# A nanobody against a toxin-antitoxin translational repressor

How does a nanobody hold a surface that mixes greasy side chains, positive charges and an unpaired stretch of backbone? That is the problem posed by this site on a bacterial cytotoxic translational repressor of a toxin-antitoxin stability system. All structures and binding outcomes here come from computer modelling, not measurement.

Target sequence: MLTNRISENPLLLREGWKTLISFQAEIKKITDQLKKGNMNPGIGNKPIGRGITESRSYGGARVYWRIRGDQPEILGISGKDNQQKVINEILQHFGGK

Starting nanobody: QVQLQESGGGLVQAGSSLRLACAATGSSISRLAMGWYRQAPGKQRGMVAIISSGGVTAYADSVKGRFTISRDNAKNTVYLQMNSLKPEDTATYYCHASLFFISDIDNDDFDYWGQGTQVTVSS

Folding the sequences together gives this model.
């Protein structure tokens, strides 16, 4: 089970939609690994704070996720050019939750 | 599974309006993000407009202020109102449904595409 919370926030949805168009296969690869229980689903995986992880694909896609109730939640996706904008919004919207 | 069928395309003069519809069958679209994409010959398919299940919209810069996406979940249909059409809007328009942006991703398929409807805008 993989929960996606991107649609809760308009900025994350808009930026995520733009990202998905460019990186759909790479994002699917990361999310499939999360579904299988792989907690290192990217070629790079780093914490961004508040228990949230950024997982990166070879082509530069990024998936932001955390564990809640033993299940991964997707909080955002980005490329390199909108990375900081997406990270900032994730931390503001989901931080402390 | 969702099946998508576009309608409403045609040949119109510049400055005219058209309304495209995308009728969905098989499952409700109420929880899906929906969108319109377009492709002209020799070009890559590009985003035109998207609408989330909650009604949040986004548009390509080239169509902002002229095109409006809307959804009618009771009719299981998404619309694209296209005003002030330009020859540059000539393309095949495709309806798209995304499973990625739903709250529970249990489905391995991330999207569904319609067959497309042609819009041709003459000068």
């Amino acid at each position: 089970m993989l929960t996606n919370r991107i649609s809760e926030n308009p900025l994350l949805l808009r930026e995520g939609w733009k990202t998905l168009i460019s990186f759909q296969a790479e994002i699917k690869k990361i999310t499939d690994q999360l579904k299988k229980g792989n907690m290192n689903p990217g070629i790079g995986n780093k914490p961004i704070g508040r228990g949230i992880t950024e997982s990166r694909s070879y082509g530069g896609a990024r998936v932001y996720w955390r564990i809640r109730g033993d299940q991964p939640e997707i909080l955002g996706i980005s490329g390199k050019d909108n990375q900081q904008k997406v990270i900032n919004e994730i931390l503001q919207h989901f931080g402390g939750k | 599974q969702v099946q998508l069928q576009e309608s409403g395309g045609g040949l119109v003069q510049a400055g005219s309006s058209l309304r495209l519809a995308c009728a969905a069958t098989g499952s409700s679209i109420s929880r899906l993000a929906m969108g319109w994409y377009r492709q002209a010959p020799g070009k890559q398919r590009g985003m035109v407009a998207i609408i989330s299940s909650g009604g949040v919209t986004a548009y390509a810069d080239s169509v902002k202020g002229r095109f409006t996406i809307s959804r009618d979940n009771a009719k299981n249909t998404v619309y694209l109102q296209m005003n002030s059409l330009k020859p540059e809007d000539t393309a095949t328009y495709y309806c798209h449904a995304s499973l990625f942006f739903i709250s529970d991703i249990d489905n391995d398929d991330f999207d569904y595409w319609g067959q497309g409807t042609q819009v041709t805008v003459s000068s």

Numbering runs sequentially along each chain, without an antibody scheme, and every change is to the binder. At the start, the binder's three CDR loops and its framework surround the target's Trp17, while CDR3 also runs alongside the target's N-terminus.

## CDR1 and the target's tryptophan

How does a variant with arginine in place of Ala33 and proline in place of Phe101 compare with the starting design? It falls far short in predicted affinity, with no reliable bound structure. Both original residues touch the target's Trp17, and Phe101 also reaches its Ile6, Leu13, Gly16 and Leu20. Losing that ring or crowding the site with arginine could each explain the result.

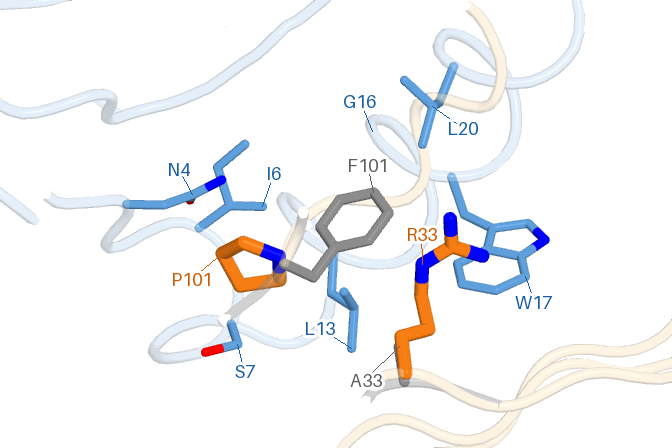
Arginine in place of Ala33 and proline in place of Phe101, overlaid on the earlier pose near the target's Leu13, Trp17 and Leu20, with old side chains gray, new ones orange and target residues blue. Only one of the repeated predictions is pictured each time, with dashes for its possible hydrogen bonds; the text goes by what most predictions agree on, which may be fewer bonds.

With threonine in place of Met34, how well does the nanobody bind? Probably better than before, and this variant becomes the current lead. Either CDR1 side chain only grazes the target's Trp17, so the effect seems indirect. The binder's Tyr37 gains a hydrogen bond to that tryptophan's backbone and Met47 settles against it, while Ala33 and Ser98 ease away.

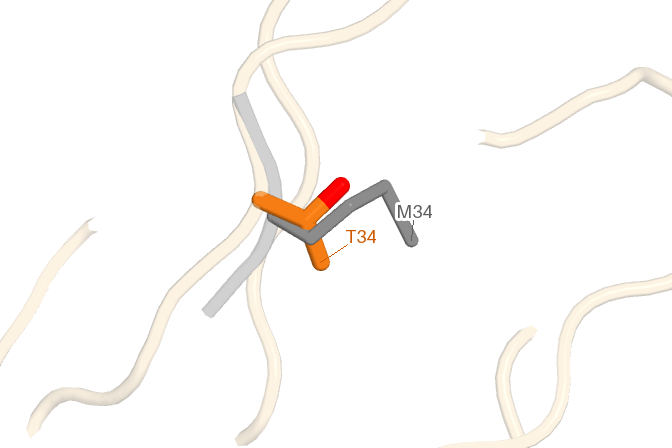
Threonine in place of Met34, with no target residue near enough to be drawn.

## CDR2 and CDR3 along the site

Is binding gained or reduced with leucine in place of Ile102 and phenylalanine in place of Asp104? Reduced, the model predicts. In CDR3, position 102 still brushes the target's Asn4 and position 104 still rests on its Met1, so the contacts do not explain the loss.

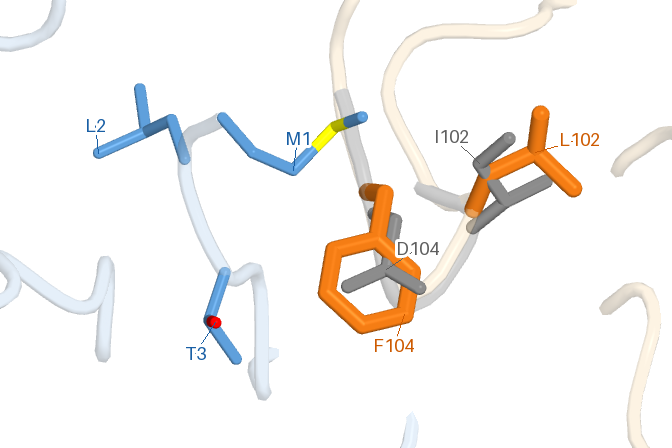
Leucine in place of Ile102 and phenylalanine in place of Asp104, beside the target's Met1, Leu2 and Thr3.

Is it true that aspartate in place of Ser52 and glycine in place of Ser103 leave binding unaffected? No, predicted binding drops sharply, and the model cannot place the binder reliably. Ser52 in CDR2 lies near the target's Ser7 and Leu13, where a charge may be poorly hydrated. Ser103 pairs backbone to backbone with the target's Asn4, an arrangement that flexible glycine may loosen.

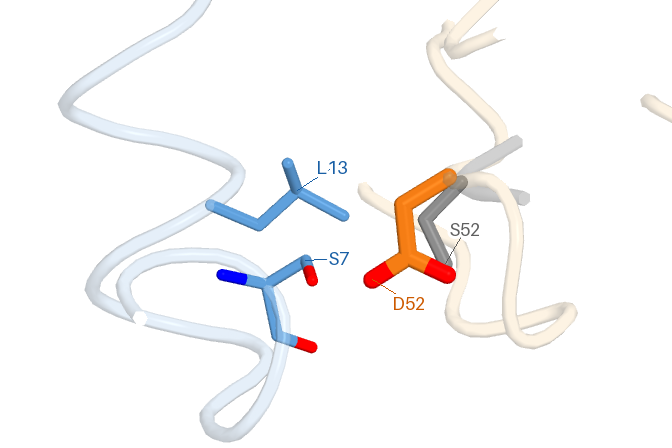
Aspartate in place of Ser52, overlaid on the earlier pose near the target's Ser7 and Leu13.

What does asparagine in place of Ser98 do to affinity? It leaves predicted affinity about the same, and the change is not kept. Serine only skims the target's Trp17 and Leu20, whereas asparagine meets Leu20 and hydrogen-bonds to the target's Gln24. That bond may merely repay the cost of taking both amides out of water.

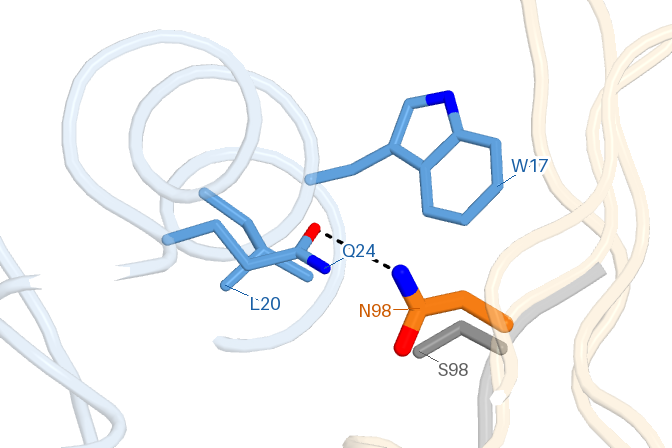
Asparagine in place of Ser98, with the target's Trp17, Leu20 and Gln24.

How does tyrosine in place of Ala58, with histidine in place of Phe110, compare with the current lead? It is predicted to bind far less well, and no dependable complex emerges. Ala58 in CDR2 sits against the target's Arg14, perhaps without room for a ring. Phe110 in CDR3 leans on the target's Lys28, which histidine may cover less well. Either could be responsible.

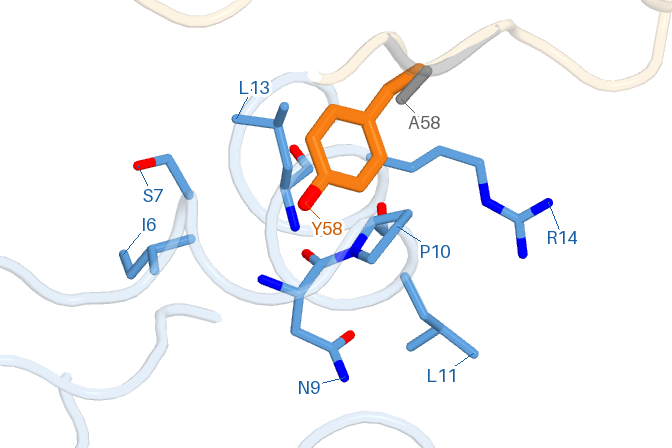
Tyrosine in place of Ala58, overlaid on the earlier pose near the target's Pro10, Leu13 and Arg14.

After valine goes in place of Thr34 and threonine in place of Val56, how well does the nanobody bind? Probably better, and both changes are carried forward. Position 34 remains marginal to the target's Trp17. In CDR2, threonine keeps valine's branched shape against the target's Pro10 and Leu13 and adds a hydrogen bond to its Ser7 backbone. That is a plausible benefit, though the changes are not separated.

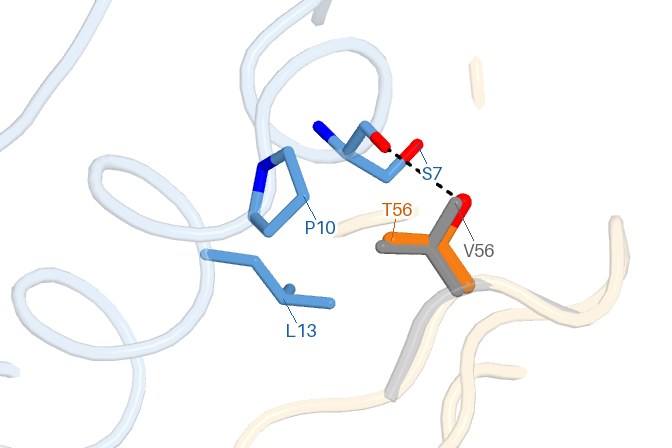
Threonine in place of Val56, with the target's Ser7, Pro10 and Leu13.

## The target's N-terminus and the CDR2 edge

Is binding gained or reduced with leucine in place of Asp104? Greatly reduced, in the model. Leucine touches the target's Met1 as aspartate does, so a greasier side chain adds no new partner. Farther off, the binder's Ala49 loses its backbone hydrogen bond to the target's Trp17, while Tyr37 gains a bond to that residue.

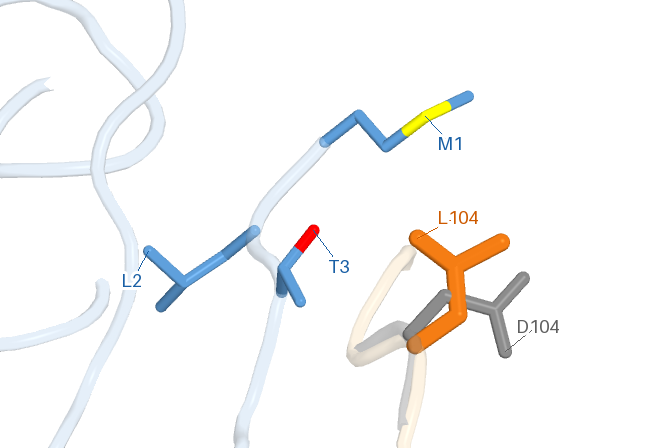
Leucine in place of Asp104, beside the target's Met1, Leu2 and Thr3.

Does tyrosine in place of Asp104 leave binding unaffected? No, predicted binding drops steeply. Contact with the target's Met1 persists, and the binder's Tyr37 again gains a bond to the target's Trp17. However, the binder's Ala49 and His96 let go of that tryptophan, and its Arg45 leaves the target's Ile21. The change seems to alter how the whole binder sits.

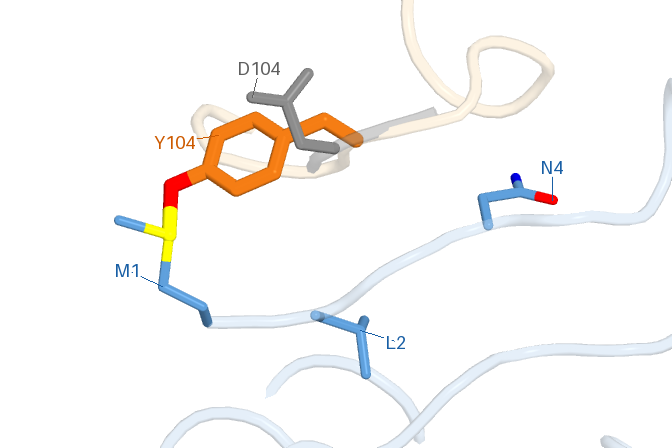
Tyrosine in place of Asp104, beside the target's Met1, Leu2 and Asn4.

What do methionine in place of Val34 and isoleucine in place of Thr56 do to affinity? They are predicted to reduce it greatly. Isoleucine cannot keep the hydrogen bond to the target's Ser7, and it trades the target's Leu13 for Glu8. Methionine, only skimming the target's Trp17, undoes an earlier favorable change, so both may contribute.

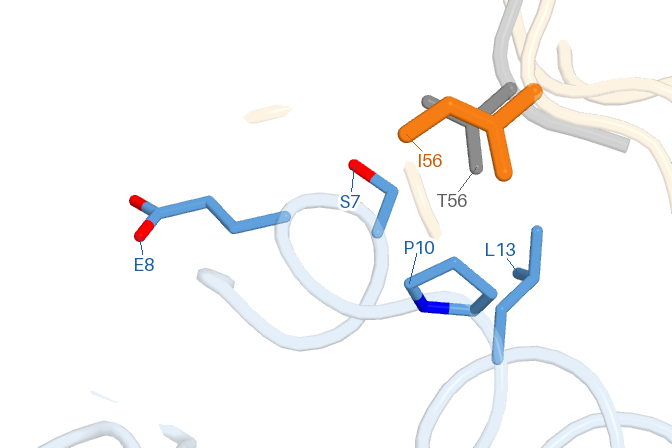
Isoleucine in place of Thr56, with the target's Ser7, Glu8, Pro10 and Leu13.

How does tyrosine in place of Ser52, with threonine in place of Asp104, compare with the current lead? It falls far short in computed affinity, without a trustworthy binding mode. The space beside the target's Ser7 and Leu13 may suit small, neutral serine better than a ring or a charge. Position 104, next to the target's Met1, is also sensitive, so the cause is uncertain.

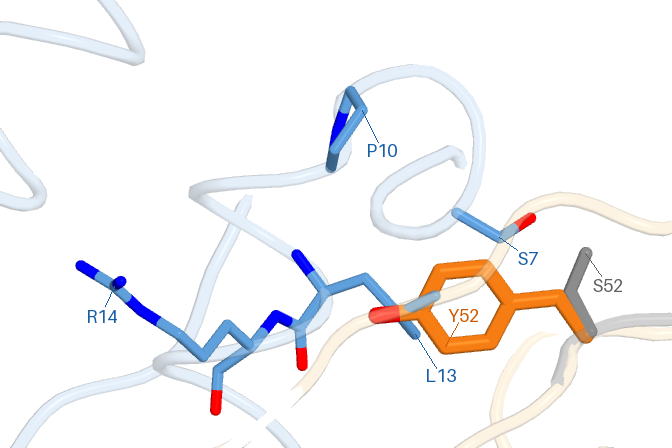
Tyrosine in place of Ser52, overlaid on the earlier pose near the target's Ser7, Pro10, Leu13 and Arg14.

With valine in place of Thr56 and phenylalanine in place of Ser103, how well does the nanobody bind? Probably much less well. Valine retains the target's Pro10 and Leu13 but loses the bond to its Ser7. Phenylalanine keeps the backbone pairing with the target's Asn4 and reaches its Thr3. Meanwhile, the binder's Tyr37 and Ala49 lose hydrogen bonds to the target's Trp17, suggesting a disturbed fit.

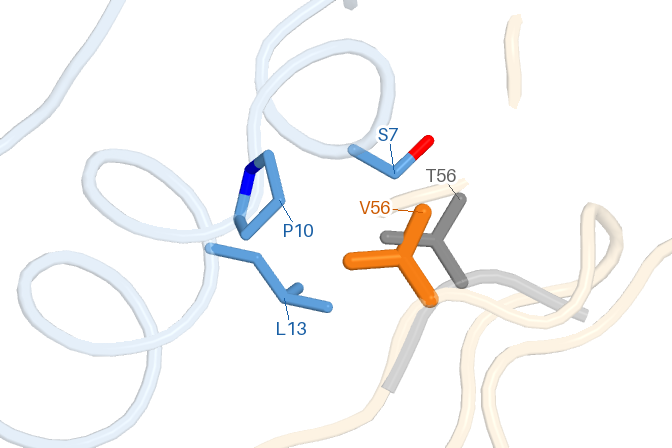
Valine in place of Thr56, with the target's Ser7, Pro10 and Leu13.

Is binding gained or reduced with valine in place of Asp106? The prediction is that it is reduced. Both CDR3 side chains lie at the edge of the target's Lys35, but only aspartate offers an opposite charge. The binder's Asp104 also leaves the target's Met1, so loop shape may matter too.

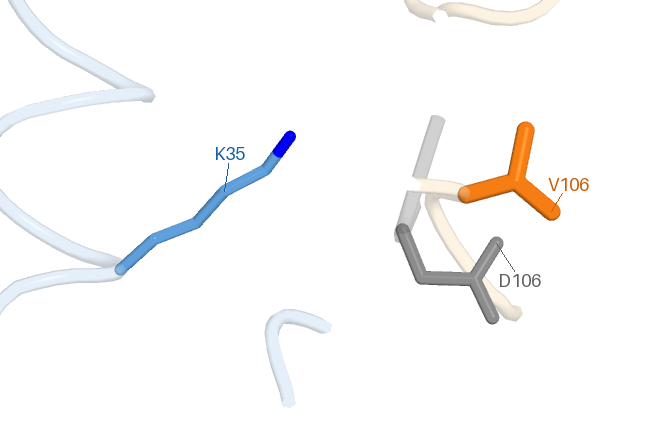
Valine in place of Asp106, near the target's Lys35.

## The central patch and its rim

Is binding unaffected by valine in place of Ile50 and tyrosine in place of Asp104? No, it is predicted to rise, and this variant becomes the current lead. The smaller CDR2 side chain still meets the target's Leu13 and Trp17, and tyrosine rests on its Met1. Since tyrosine alone does badly in the same design, Val50 makes the difference in this pairing. It may give the tryptophan room, as the binder's Ala49 and His96 now keep their hold on it.

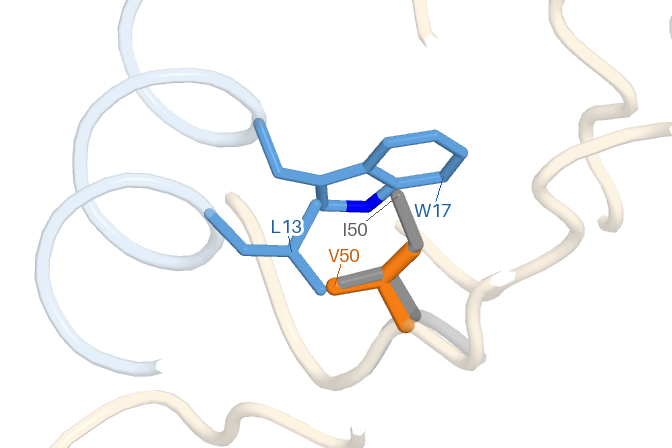
Valine in place of Ile50, against the target's Leu13 and Trp17.

What do methionine in place of Phe100 and methionine in place of Asp106 do to affinity? They lower predicted affinity sharply. At position 100, methionine keeps the target's Leu20 and Ile27 but misses its Ile6 and Ile77, which the broad ring reaches. Position 106 drifts off the target, and the binder's Ser103 and Ile105 lose their backbone pairing with the N-terminus. Either change could unseat CDR3.

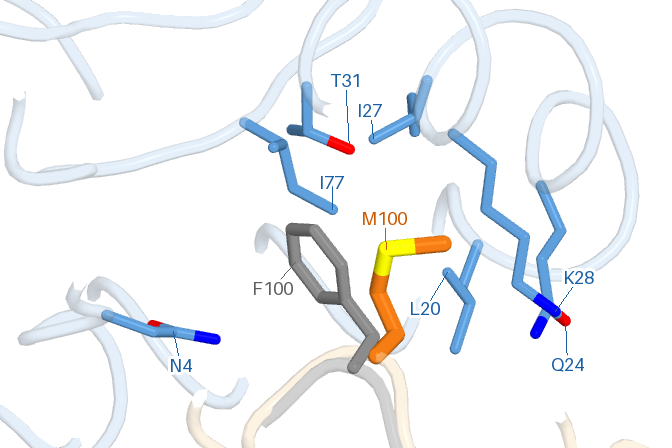
Methionine in place of Phe100, among the target's Asn4, Leu20, Ile27 and Ile77.

How does arginine in place of Gly54, with alanine in place of Ile102, compare with the current lead? It matches it closely in the model and is not kept. Position 54 in CDR2 has no lasting partner, and position 102 only brushes the target's Asn4, which probably explains the tolerance.

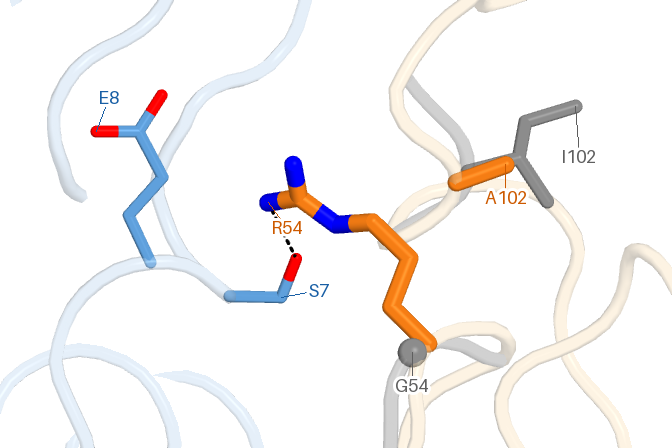
Arginine in place of Gly54 and alanine in place of Ile102, with the target's Ser7 and Glu8.

With arginine in place of Gly54 and serine in place of Asn107, how well does the nanobody bind? Probably about as well as before, so the current lead stays. Arginine again finds no partner, and either polar side chain at CDR3 position 107 only grazes the target's Lys35.

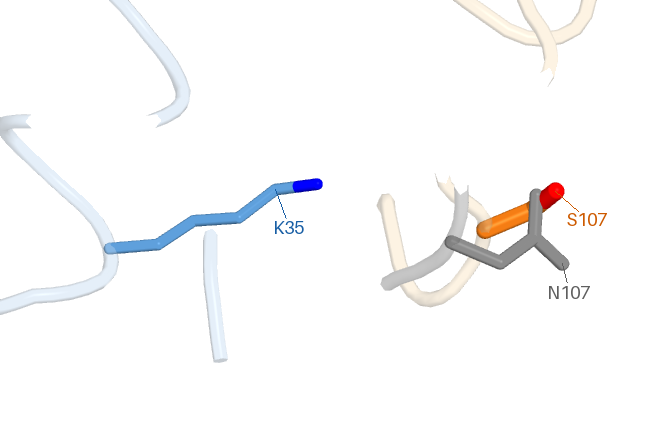
Serine in place of Asn107, near the target's Lys35.

Is binding gained or reduced with valine in place of Gly35 and histidine in place of Phe100? Heavily reduced, by prediction, and the binder shifts position. Polar histidine touches the target's Asn4 but abandons the greasy cluster that phenylalanine fills. Valine in CDR1 loses glycine's slight contact with the target's Trp17, and the binder's Tyr37 leaves both that residue and the target's Ile21. Added bulk and added polarity are both possible causes.

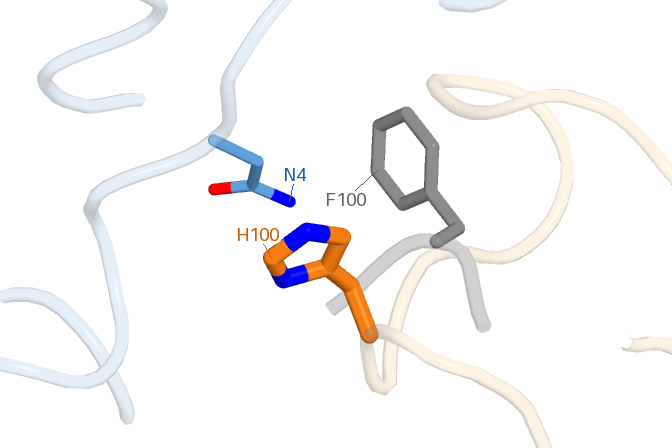
Histidine in place of Phe100 beside the target's Asn4, with the old binder overlaid on the new pose.

Is it true that tyrosine in place of Leu32 and serine in place of Asn107 leave binding unaffected? No, predicted binding rises, and both changes are kept. Position 32 in CDR1 makes no lasting target contact, and serine stays marginal to the target's Lys35. The binder's Arg45 returns to the target's Ile21, but that also happens in a variant with unchanged predicted affinity, so the contacts leave this gain unexplained.

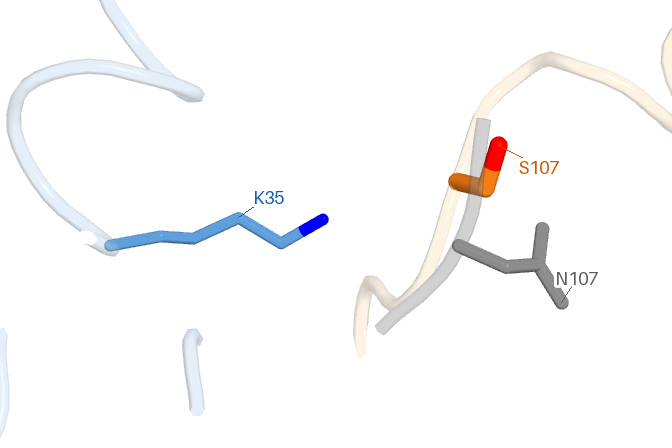
Serine in place of Asn107, with the target's Lys35.

## What the target wants from a binder

This last variant is the best overall, with a confidently modelled interface and far better predicted binding than the start. It carries Tyr32, Val34, Val50, Thr56, Tyr104 and Ser107.

Final nanobody: QVQLQESGGGLVQAGSSLRLACAATGSSISRYAVGWYRQAPGKQRGMVAVISSGGTTAYADSVKGRFTISRDNAKNTVYLQMNSLKPEDTATYYCHASLFFISYIDSDDFDYWGQGTQVTVSS

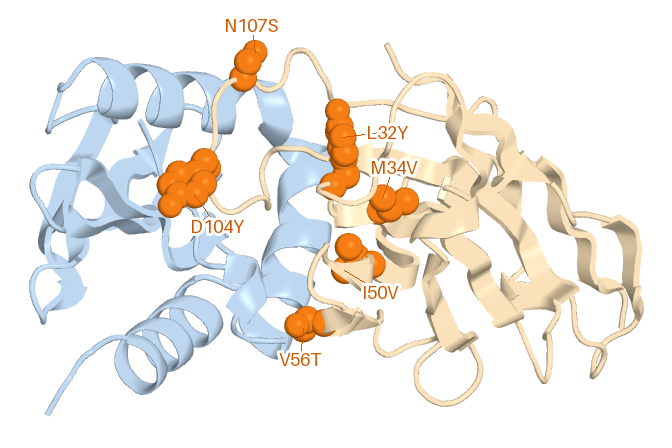
The final complex, with the target pale blue, the binder pale orange and side chains that differ from the start as orange spheres.

The predictions favor a close enclosure of the target's Trp17 by the binder's Tyr37, Met47, Val50, His96 and Phe101. They favor phenylalanine at binder positions 100 and 101 over the target's hydrophobic patch, and a CDR3 backbone that pairs with the target's Leu2 and Asn4. Threonine at 56 supplies both nonpolar contact and a hydrogen bond, and a small branched residue suits 34. At the rim, the binder's Asp61 and Asp108 form salt bridges with the target's Arg14 and Lys28, and aspartate is preferred to valine at 106.

The predictions argue against replacing Asp104 with a bulky residue on its own, since tyrosine is favored there only alongside Val50. On the weaker evidence of paired changes, they also discourage bulk at binder positions 33, 35, 52 and 58, charge at 52, and loss of either central phenylalanine.